The nanobody covered a mostly helical surface near the N terminus of its target, a DUF6953 family protein from an unclassified Frigoribacterium. Acidic and polar side chains lay next to aromatic ones on this surface. All structures here were models, and every effect on binding came from a computed assessment of the interface rather than from an experiment.

Target sequence: MTTAQDIAHWLLEQIQDNGQRRTYQERIVRIIRNDFGEAWSYRNQNGNWAIDRTILREFGKLKSDHLIWDRSDQSWRIVTDDQLDLIRQREERSKERRAAIKVAGEARIAALTDTERAALQARKGEAAARRAKYRADRAVE

Starting nanobody: QVQLVESGGALVQPGGSLRLSCAASGFIQNINSVRWYRQAPGKEREWVAGMGRNSSRKSYEDSVKGRFTISRDDARNTVYLQMNSLKPEDTAVYYCNVTMHAIYWGQGTQVTVSS

A model of the two together, with the target as the first chain:
């Protein structure tokens, strides 16, 4: 009997077969539906077919650092050691940049007058409402 | 109808070697990916090794890495598991599992590692 673990190992093997070439989730879900059964898929909030969450949970246990998910085109690929080093360096620089922005922002708030602080809080509430709506409109699996 | 038959299971001493075979017969189409699983008495079935069509990329469960090698011979529609440096904890029924137009299972072959 086919299990979520079986399909997760199969998925890893498809990605490894392609290597540095991209493996698109949309193609994988079509194969899963056709070859393993429609029960292994569901409609996500965007109306697209998605891989059953139990398969992805098992697959998550199998992934290595060299197996990269690209959210922009919803694909997997295997990267080289050099590419992985570059990815890690970019992530570390981005983390440092975000931390510096947070510290600078906190210092700017600490320097505000009471009136400036109140005006900023009102604008933060409006921006948070807009971001929440944007995320809700773009909700994905 | 596709049938998978494992063979090569035996009783061996610790440190020994075995080669398991899994022969596919019946209506065979292009074998996509192949896997070995094992199940020890009283335990859940666990994945051991796998490979896709590209034989340069293989994966193994941590406890067997460096000791076991999965391979395939598409001309003979056969999958292999070479097992070296066998340990008592490798004692299990070993199953092959292949993907073609569906997932197929063999009935298993017993491997026993004991002094």
């Amino acid at each position: 009997m086919t299990t979520a673990q079986d399909i997760a190992h199969w998925l890893l093997e498809q990605i490894q077969d392609n290597g540095q070439r991209r493996t698109y989730q949309e193609r994988i879900v079509r194969i899963i539906r056709n070859d393993f059964g429609e029960a292994w898929s569901y409609r996500n909030q965007n109306g697209n077919w998605a891989i059953d969450r139990t398969i992805l949970r098992e697959f998550g246990k199998l992934k290595s650092d060299h197996l990269i998910w690209d959210r922009s085109d919803q694909s997997w690929r295997i990267v080289t050691d050099d590419q992985l080093d570059l990815i890690r360096q970019r992530e570390e620089r981005s983390k440092e940049r975000r931390a510096a922005i947070k510290v600078a922002g906190e210092a700017r708030i600490a320097a505000l007058t009471d009136t400036e602080r109140a005006a900023l809080q009102a604008r933060k509430g409006e921006a948070a409402a807009r971001r929440a709506k944007y995320r809700a409109d773009r909700a994905v699996e | 109808q596709v049938q998978l038959v494992e063979s090569g299971g035996a009783l061996v001493q610790p440190g020994g070697s075995l080669r398991l075979s899994c022969a596919a017969s019946g209506f065979i189409q292009n074998i996509n990916s192949v896997r070995w699983y094992r199940q020890a008495p009283g335990k859940e079935r666990e994945w051991v090794a796998g490979m896709g069509r590209n034989s340069s990329r293989k994966s193994y469960e941590d406890s067997v890495k460096g000791r076991f090698t999965i391979s395939r011979d598409d001309a003979r529609n056969t999958v292999y598991l070479q097992m070296n440096s066998l340990k008592p904890e490798d004692t299990a029924v070993y199953y092959c599992n292949v993907t073609m137009h569906a997932i197929y299972w063999g009935q298993g072959t017993q491997v026993t590692v004991s002094s």

Residues are numbered sequentially along each chain, not by an antibody scheme. In the starting model, the binder's CDR1 met the target's W10, E13 and Q14, and CDR2 reached Q16 and D17. CDR3 lay against the target's T2, W10 and F36. The framework also took part: the binder's Y37 and R45 made polar contacts with the target's D6, and its W47 rested against H9.

Each design made one swap in the incumbent, meaning the best design up to that point, and was compared with it.

## Design 1: position 50

Swapping G to I at position 50, in CDR2, made predicted binding weaker. The glycine had only grazed the target's E13, and with isoleucine the complex could no longer be modelled with confidence, so there were no new contacts to read. Glycine takes up almost no space, and a branched, nonpolar side chain may have crowded the acidic E13 or the binder residues that held it. The starting design remained the incumbent.

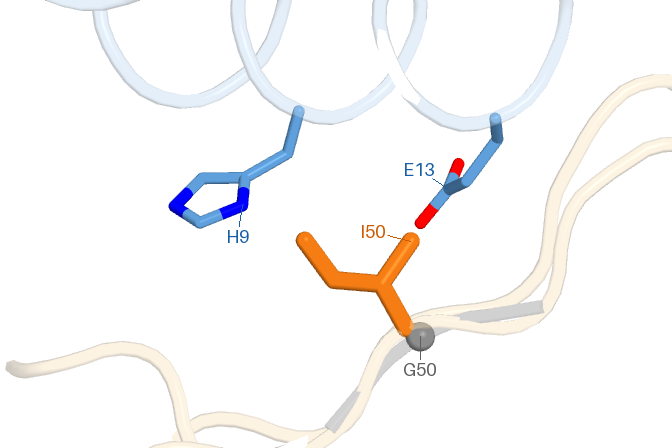
G to I at position 50, laid onto the earlier design's pose near the target's H9 and E13, with the old side chain in gray, the new one in orange and target residues in blue, as in all close-ups. Throughout, dashed lines are the polar contacts of just the one model drawn; the description keeps to bonds found in a majority of the models.

## Design 2: position 50

With G to Y at position 50, predicted affinity decreased. The glycine's faint contact with the target's E13 gave way to a model with no reliable binding geometry. Tyrosine, unlike isoleucine, carries a hydroxyl that can hydrogen bond to a carboxylate, yet it did not help. Size therefore seemed a likelier problem than polarity, and the glycine stayed.

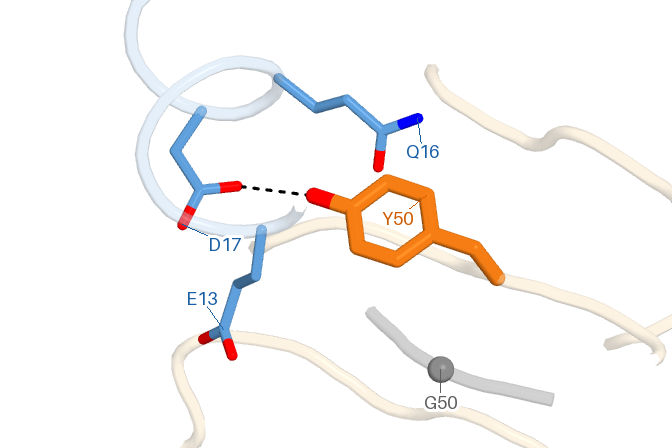
G to Y at position 50, shown with the target's E13, Q16 and D17.

## Design 3: position 35

The swap of R to L at position 35, in CDR1, was predicted to be harmful. The arginine had lain against the target's E13 and formed a salt bridge with it, whereas the leucine variant could not be placed on the target with any certainty. Leucine keeps some of arginine's hydrocarbon bulk but has neither its reach nor its positive charge. The glutamate probably needed that charged partner, and arginine was retained.

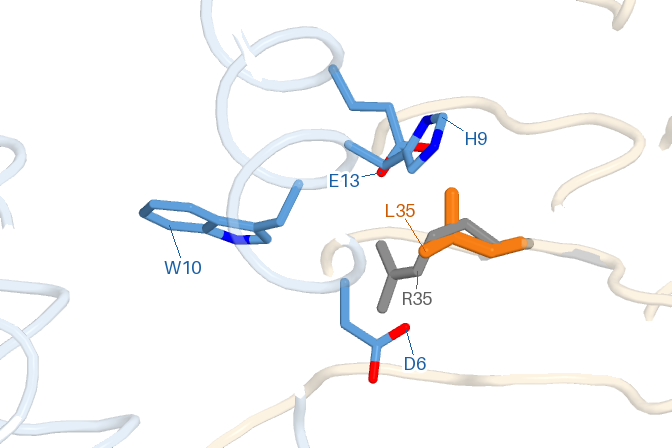
R to L at position 35, laid onto the earlier design's pose, with the target's D6, H9, W10 and E13.

## Design 4: position 59

The modelled interface deteriorated after a swap of S to F at position 59, in CDR2. The small serine had sat just within reach of the target's L12 and Q16. A phenyl ring could in principle make a hydrophobic contact with a leucine, but no dependable pose emerged to show one. The ring may have been too large for the space, and the swap was dropped.

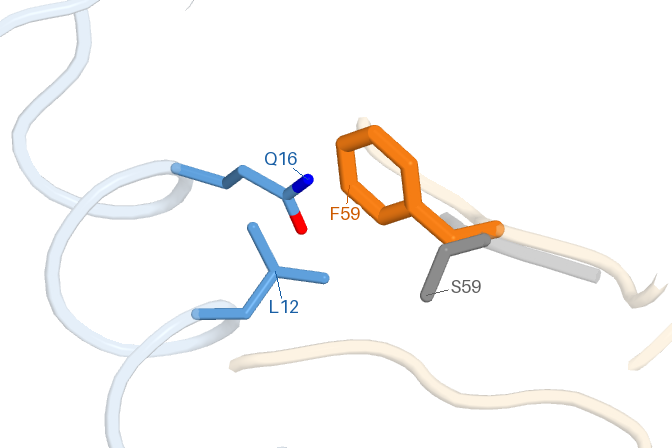
S to F at position 59, beside the target's L12 and Q16.

## Design 5: position 54

Predicted binding was weaker with N to S at position 54, also in CDR2. The asparagine had nestled against the target's D17, hydrogen bonding to it through its own backbone and also bonding to the D17 backbone. The serine variant's placement was too uncertain to tell which of these contacts survived. Serine is polar too, but it is shorter and lacks the amide, so it may not have bridged the same gap or supported the same loop shape. The starting design was still the incumbent.

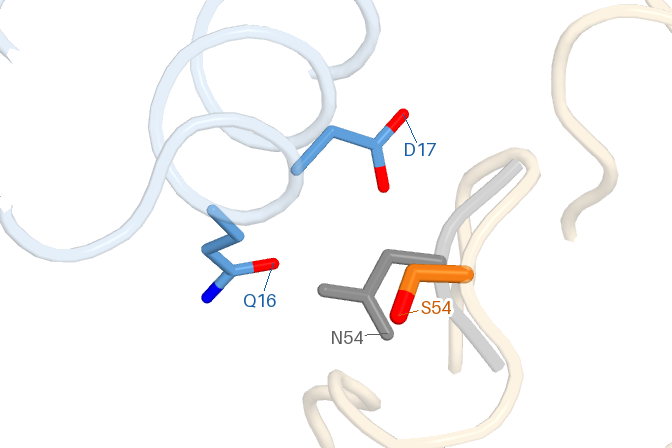
N to S at position 54, with the target's Q16 and D17.

## Design 6: position 99

Swapping T to Y at position 99, in CDR3, made predicted binding much stronger. The threonine had rested against the target's W10 and F36. Tyrosine kept both neighbors, extended to D35 and formed a hydrogen bond with it. Elsewhere, the binder's N32 lost its hydrogen bond to the target's W10.

Tyrosine appeared to suit the mixed chemistry of this spot, offering a broad ring to the aromatic residues and a hydroxyl to the acid beside them. This design became the incumbent, and Y99 was carried forward.

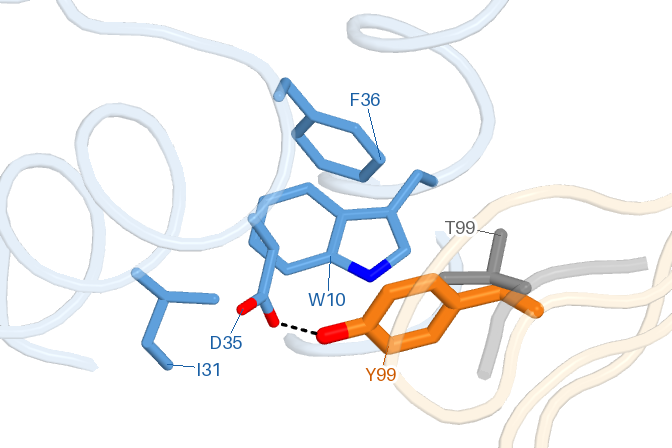
T to Y at position 99, among the target's W10, I31, D35 and F36.

## Design 7: position 103

Predicted affinity increased sharply with I to F at position 103, further along CDR3. In the incumbent, the isoleucine had contacted the target's D6 and F36. Phenylalanine retained these and also lay against T2, I7 and W10.

The flat ring seemed to fill a largely hydrophobic patch that isoleucine had covered only in part. With Y99, it gave the target's W10 and F36 a pair of aromatic partners, and burying such nonpolar surface is generally favorable. The design carrying both Y99 and F103 took over as the incumbent.

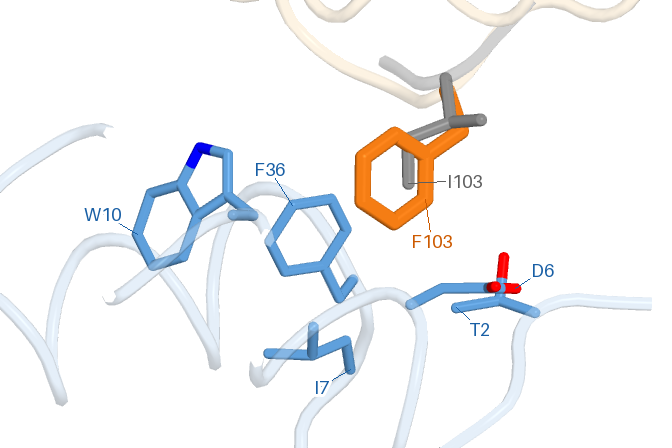
I to F at position 103, surrounded by the target's T2, D6, I7, W10 and F36.

## Design 8: position 103

The swap of F to W at position 103 was predicted to be very harmful. Tryptophan touched the same target residues as phenylalanine (T2, D6, I7, W10 and F36) and even added a hydrogen bond to T2. Elsewhere, however, the binder's R35 lost its close fit against the target's E13.

The local contacts alone did not explain so large a setback. One possible reading was that the bulkier indole shifted the binder enough to loosen another part of the interface. F103 stayed.

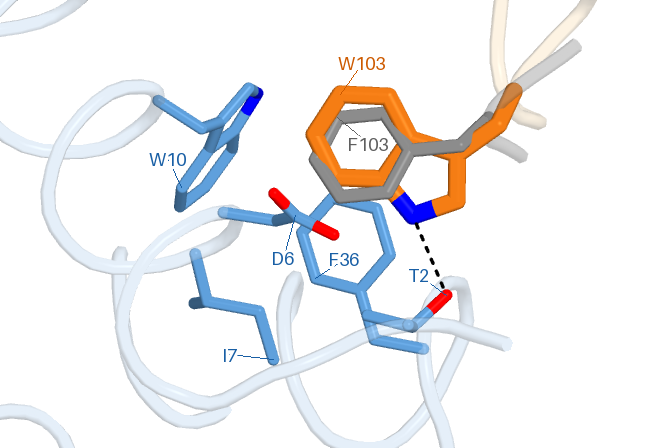
F to W at position 103, with the target's T2, D6, I7, W10 and F36.

## Design 9: position 103

With F to L at position 103, the modelled interface deteriorated. Where phenylalanine had spanned the target's T2, D6, I7, W10 and F36, leucine reached only F36. Hydrophobicity by itself was evidently not enough. Taken together, the variants suggested a site with a preferred size and shape, which isoleucine and leucine underfilled and tryptophan overfilled. The incumbent kept its phenylalanine.

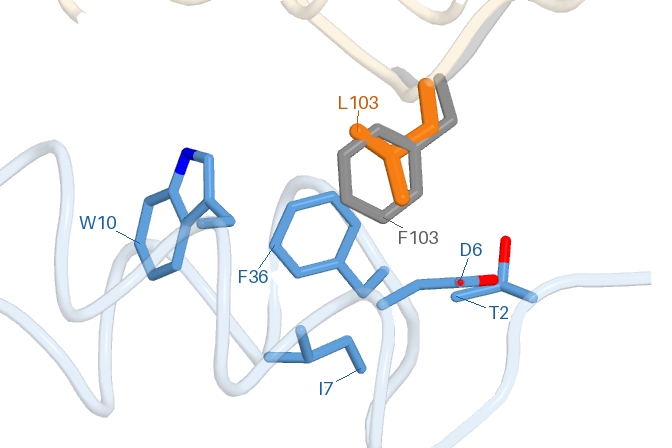
F to L at position 103, shown against the target's T2, D6, I7, W10 and F36.

## Design 10: position 101

Swapping H to N at position 101, in CDR3, left predicted binding about the same. Histidine had made only glancing contact with the target's D35, and asparagine did likewise. Although this position lay between Y99 and F103 in sequence, neither polar side chain seemed to contribute much to the interface. The swap was not adopted.

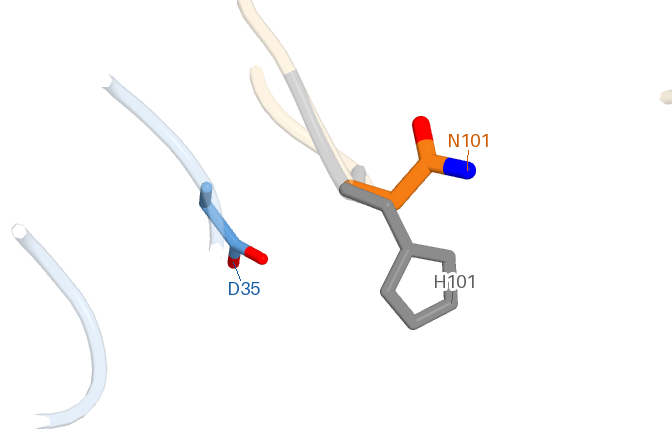
H to N at position 101, near the target's D35.

## Design 11: position 99

Predicted affinity decreased steeply with Y to F at position 99. Phenylalanine still lay against the target's W10, D35 and F36, but the hydrogen bond to D35 was gone. The binder's N32 regained its hydrogen bond to the target's W10, while R35 no longer fitted closely against E13.

Because the two side chains differ only by a hydroxyl, this swap isolated that group's importance. The ring alone was insufficient, probably because it put a nonpolar edge next to a carboxylate without offering a hydrogen bond in return. Y99 was retained.

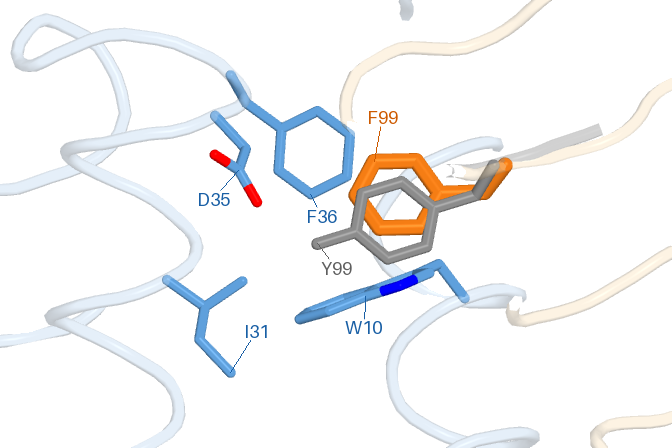
Y to F at position 99, with the target's W10, I31, D35 and F36.

## Design 12: position 59

The swap of S to T at position 59 was predicted to be harmless, though it brought no gain. Like serine, threonine only brushed the target's L12 and Q16. Set beside the earlier phenylalanine result, this suggested that the position had room for an extra methyl group but not for a ring. The incumbent was unchanged.

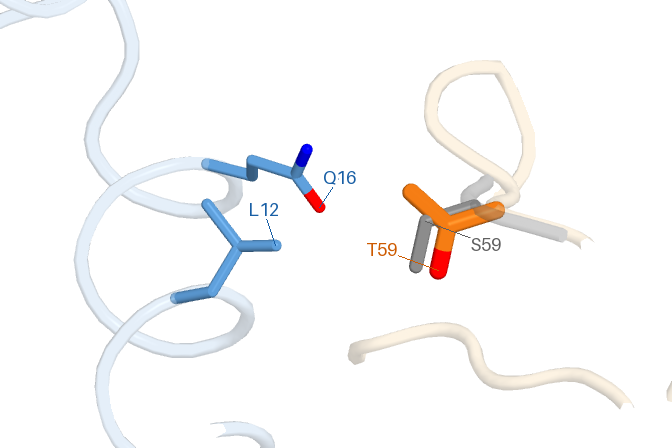
S to T at position 59, next to the target's L12 and Q16.

## Design 13: position 55

With S to P at position 55, in CDR2, the modelled interface was about as good as before. Neither residue made a consistent contact with the target. Nearby, the binder's R57 recovered a hydrogen bond to the backbone of the target's Q16, present in the starting model but absent from the incumbent. Proline restricts the backbone and may have nudged the loop, but the added bond brought no clear benefit, so serine stayed.

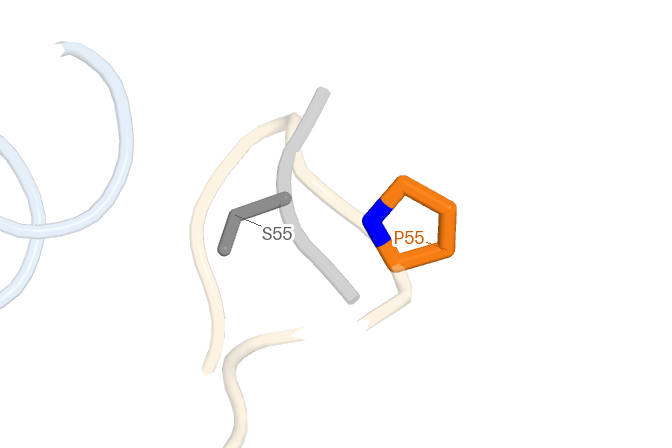
S to P at position 55, with the old binder laid onto the new pose and no target residue close enough to be drawn.

## Design 14: position 50

Predicted binding was weaker after a swap of G to A at position 50. The alanine pressed against the target's E13, which glycine had scarcely reached. At the same time, the binder's R35 lost its close contact with E13, and F103 lost contact with the target's I7.

The new contact thus seemed to come at the expense of better ones. Along with the isoleucine and tyrosine results, this implied that even a methyl group disturbed the fit around E13. Glycine was kept.

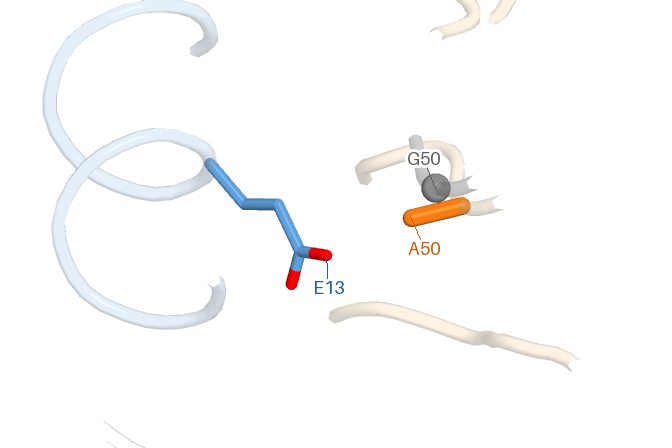
G to A at position 50, beside the target's E13.

## Design 15: position 51

Swapping M to Y at position 51, in CDR2, had little effect on predicted affinity. Methionine and tyrosine each made only marginal contact with the target's E13. Neighboring side chains in an extended chain tend to point in opposite directions, which may explain why a ring was tolerated here but not at position 50. The swap was not carried forward.

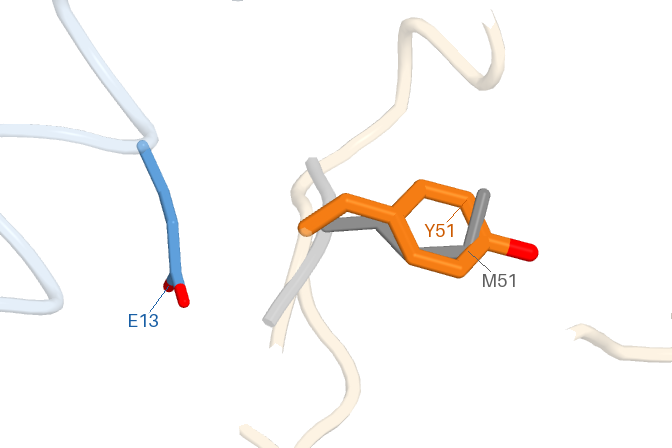
M to Y at position 51, shown with the target's E13.

## Design 16: position 55

Predicted binding was essentially unchanged by S to L at position 55. Leucine, like serine and proline, found no lasting contact with the target. The similar results for such different side chains suggested that this position lay outside the interface. The incumbent stood.

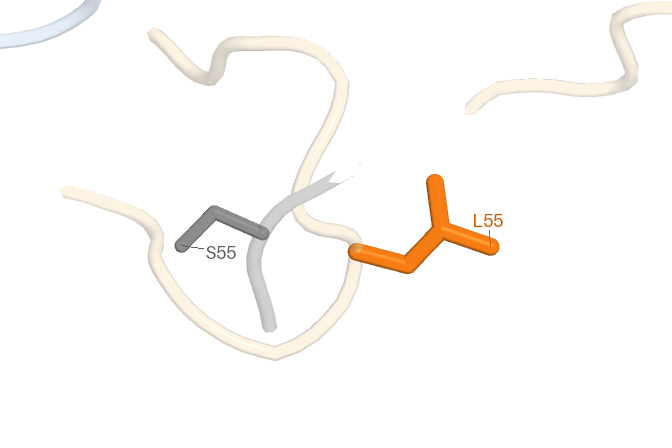
S to L at position 55, with the old binder laid onto the new pose and no target residue near enough to be shown.

## The final design and what the target wants

The best design overall was design 7, which combined T to Y at position 99 with I to F at position 103. Its predicted binding was much stronger than that of the starting nanobody, and its interface was modelled with confidence.

Final nanobody: QVQLVESGGALVQPGGSLRLSCAASGFIQNINSVRWYRQAPGKEREWVAGMGRNSSRKSYEDSVKGRFTISRDDARNTVYLQMNSLKPEDTAVYYCNVYMHAFYWGQGTQVTVSS

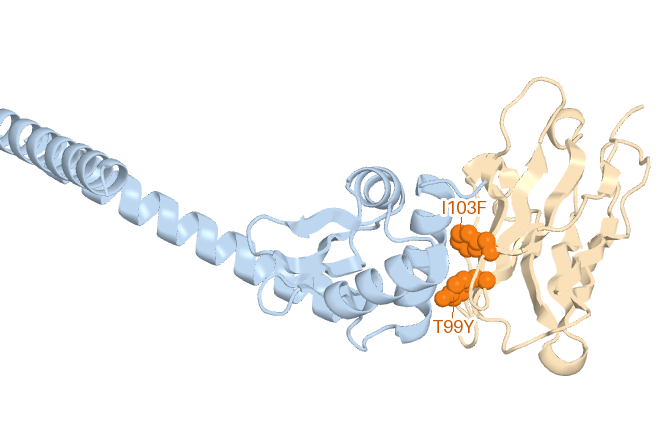
The whole final complex, with the target in pale blue, the binder in pale orange and the side chains that differ from the start as orange spheres.

The predictions favored two well-fitted aromatic residues in CDR3, both against the target's W10 and F36. Position 99 did best with tyrosine, whose hydroxyl reached the target's D35. Position 103 did best with phenylalanine, which also covered T2, D6 and I7.

Around the target's E13, the models favored a positively charged arginine at binder position 35 and a glycine at position 50. Asparagine was preferred to serine at position 54, although its contacts with D17 were seen in the starting model and not in the final one. The final interface also included hydrogen bonds from the binder's N32 to Q14, S33 to E13, Y37 to D6 and the R53 backbone to D17, with W47 against H9 and R57 against Q16 and I78. None of those binder positions was varied, so their individual importance remained unknown.

Binder positions 51, 55 and 101 tolerated the swaps tried, and position 59 accepted either serine or threonine. The predictions argued against adding a side chain at position 50, removing the charge at 35, placing a large ring at 59, dropping the hydroxyl at 99, or replacing the phenylalanine at 103 with an aliphatic residue or the larger tryptophan.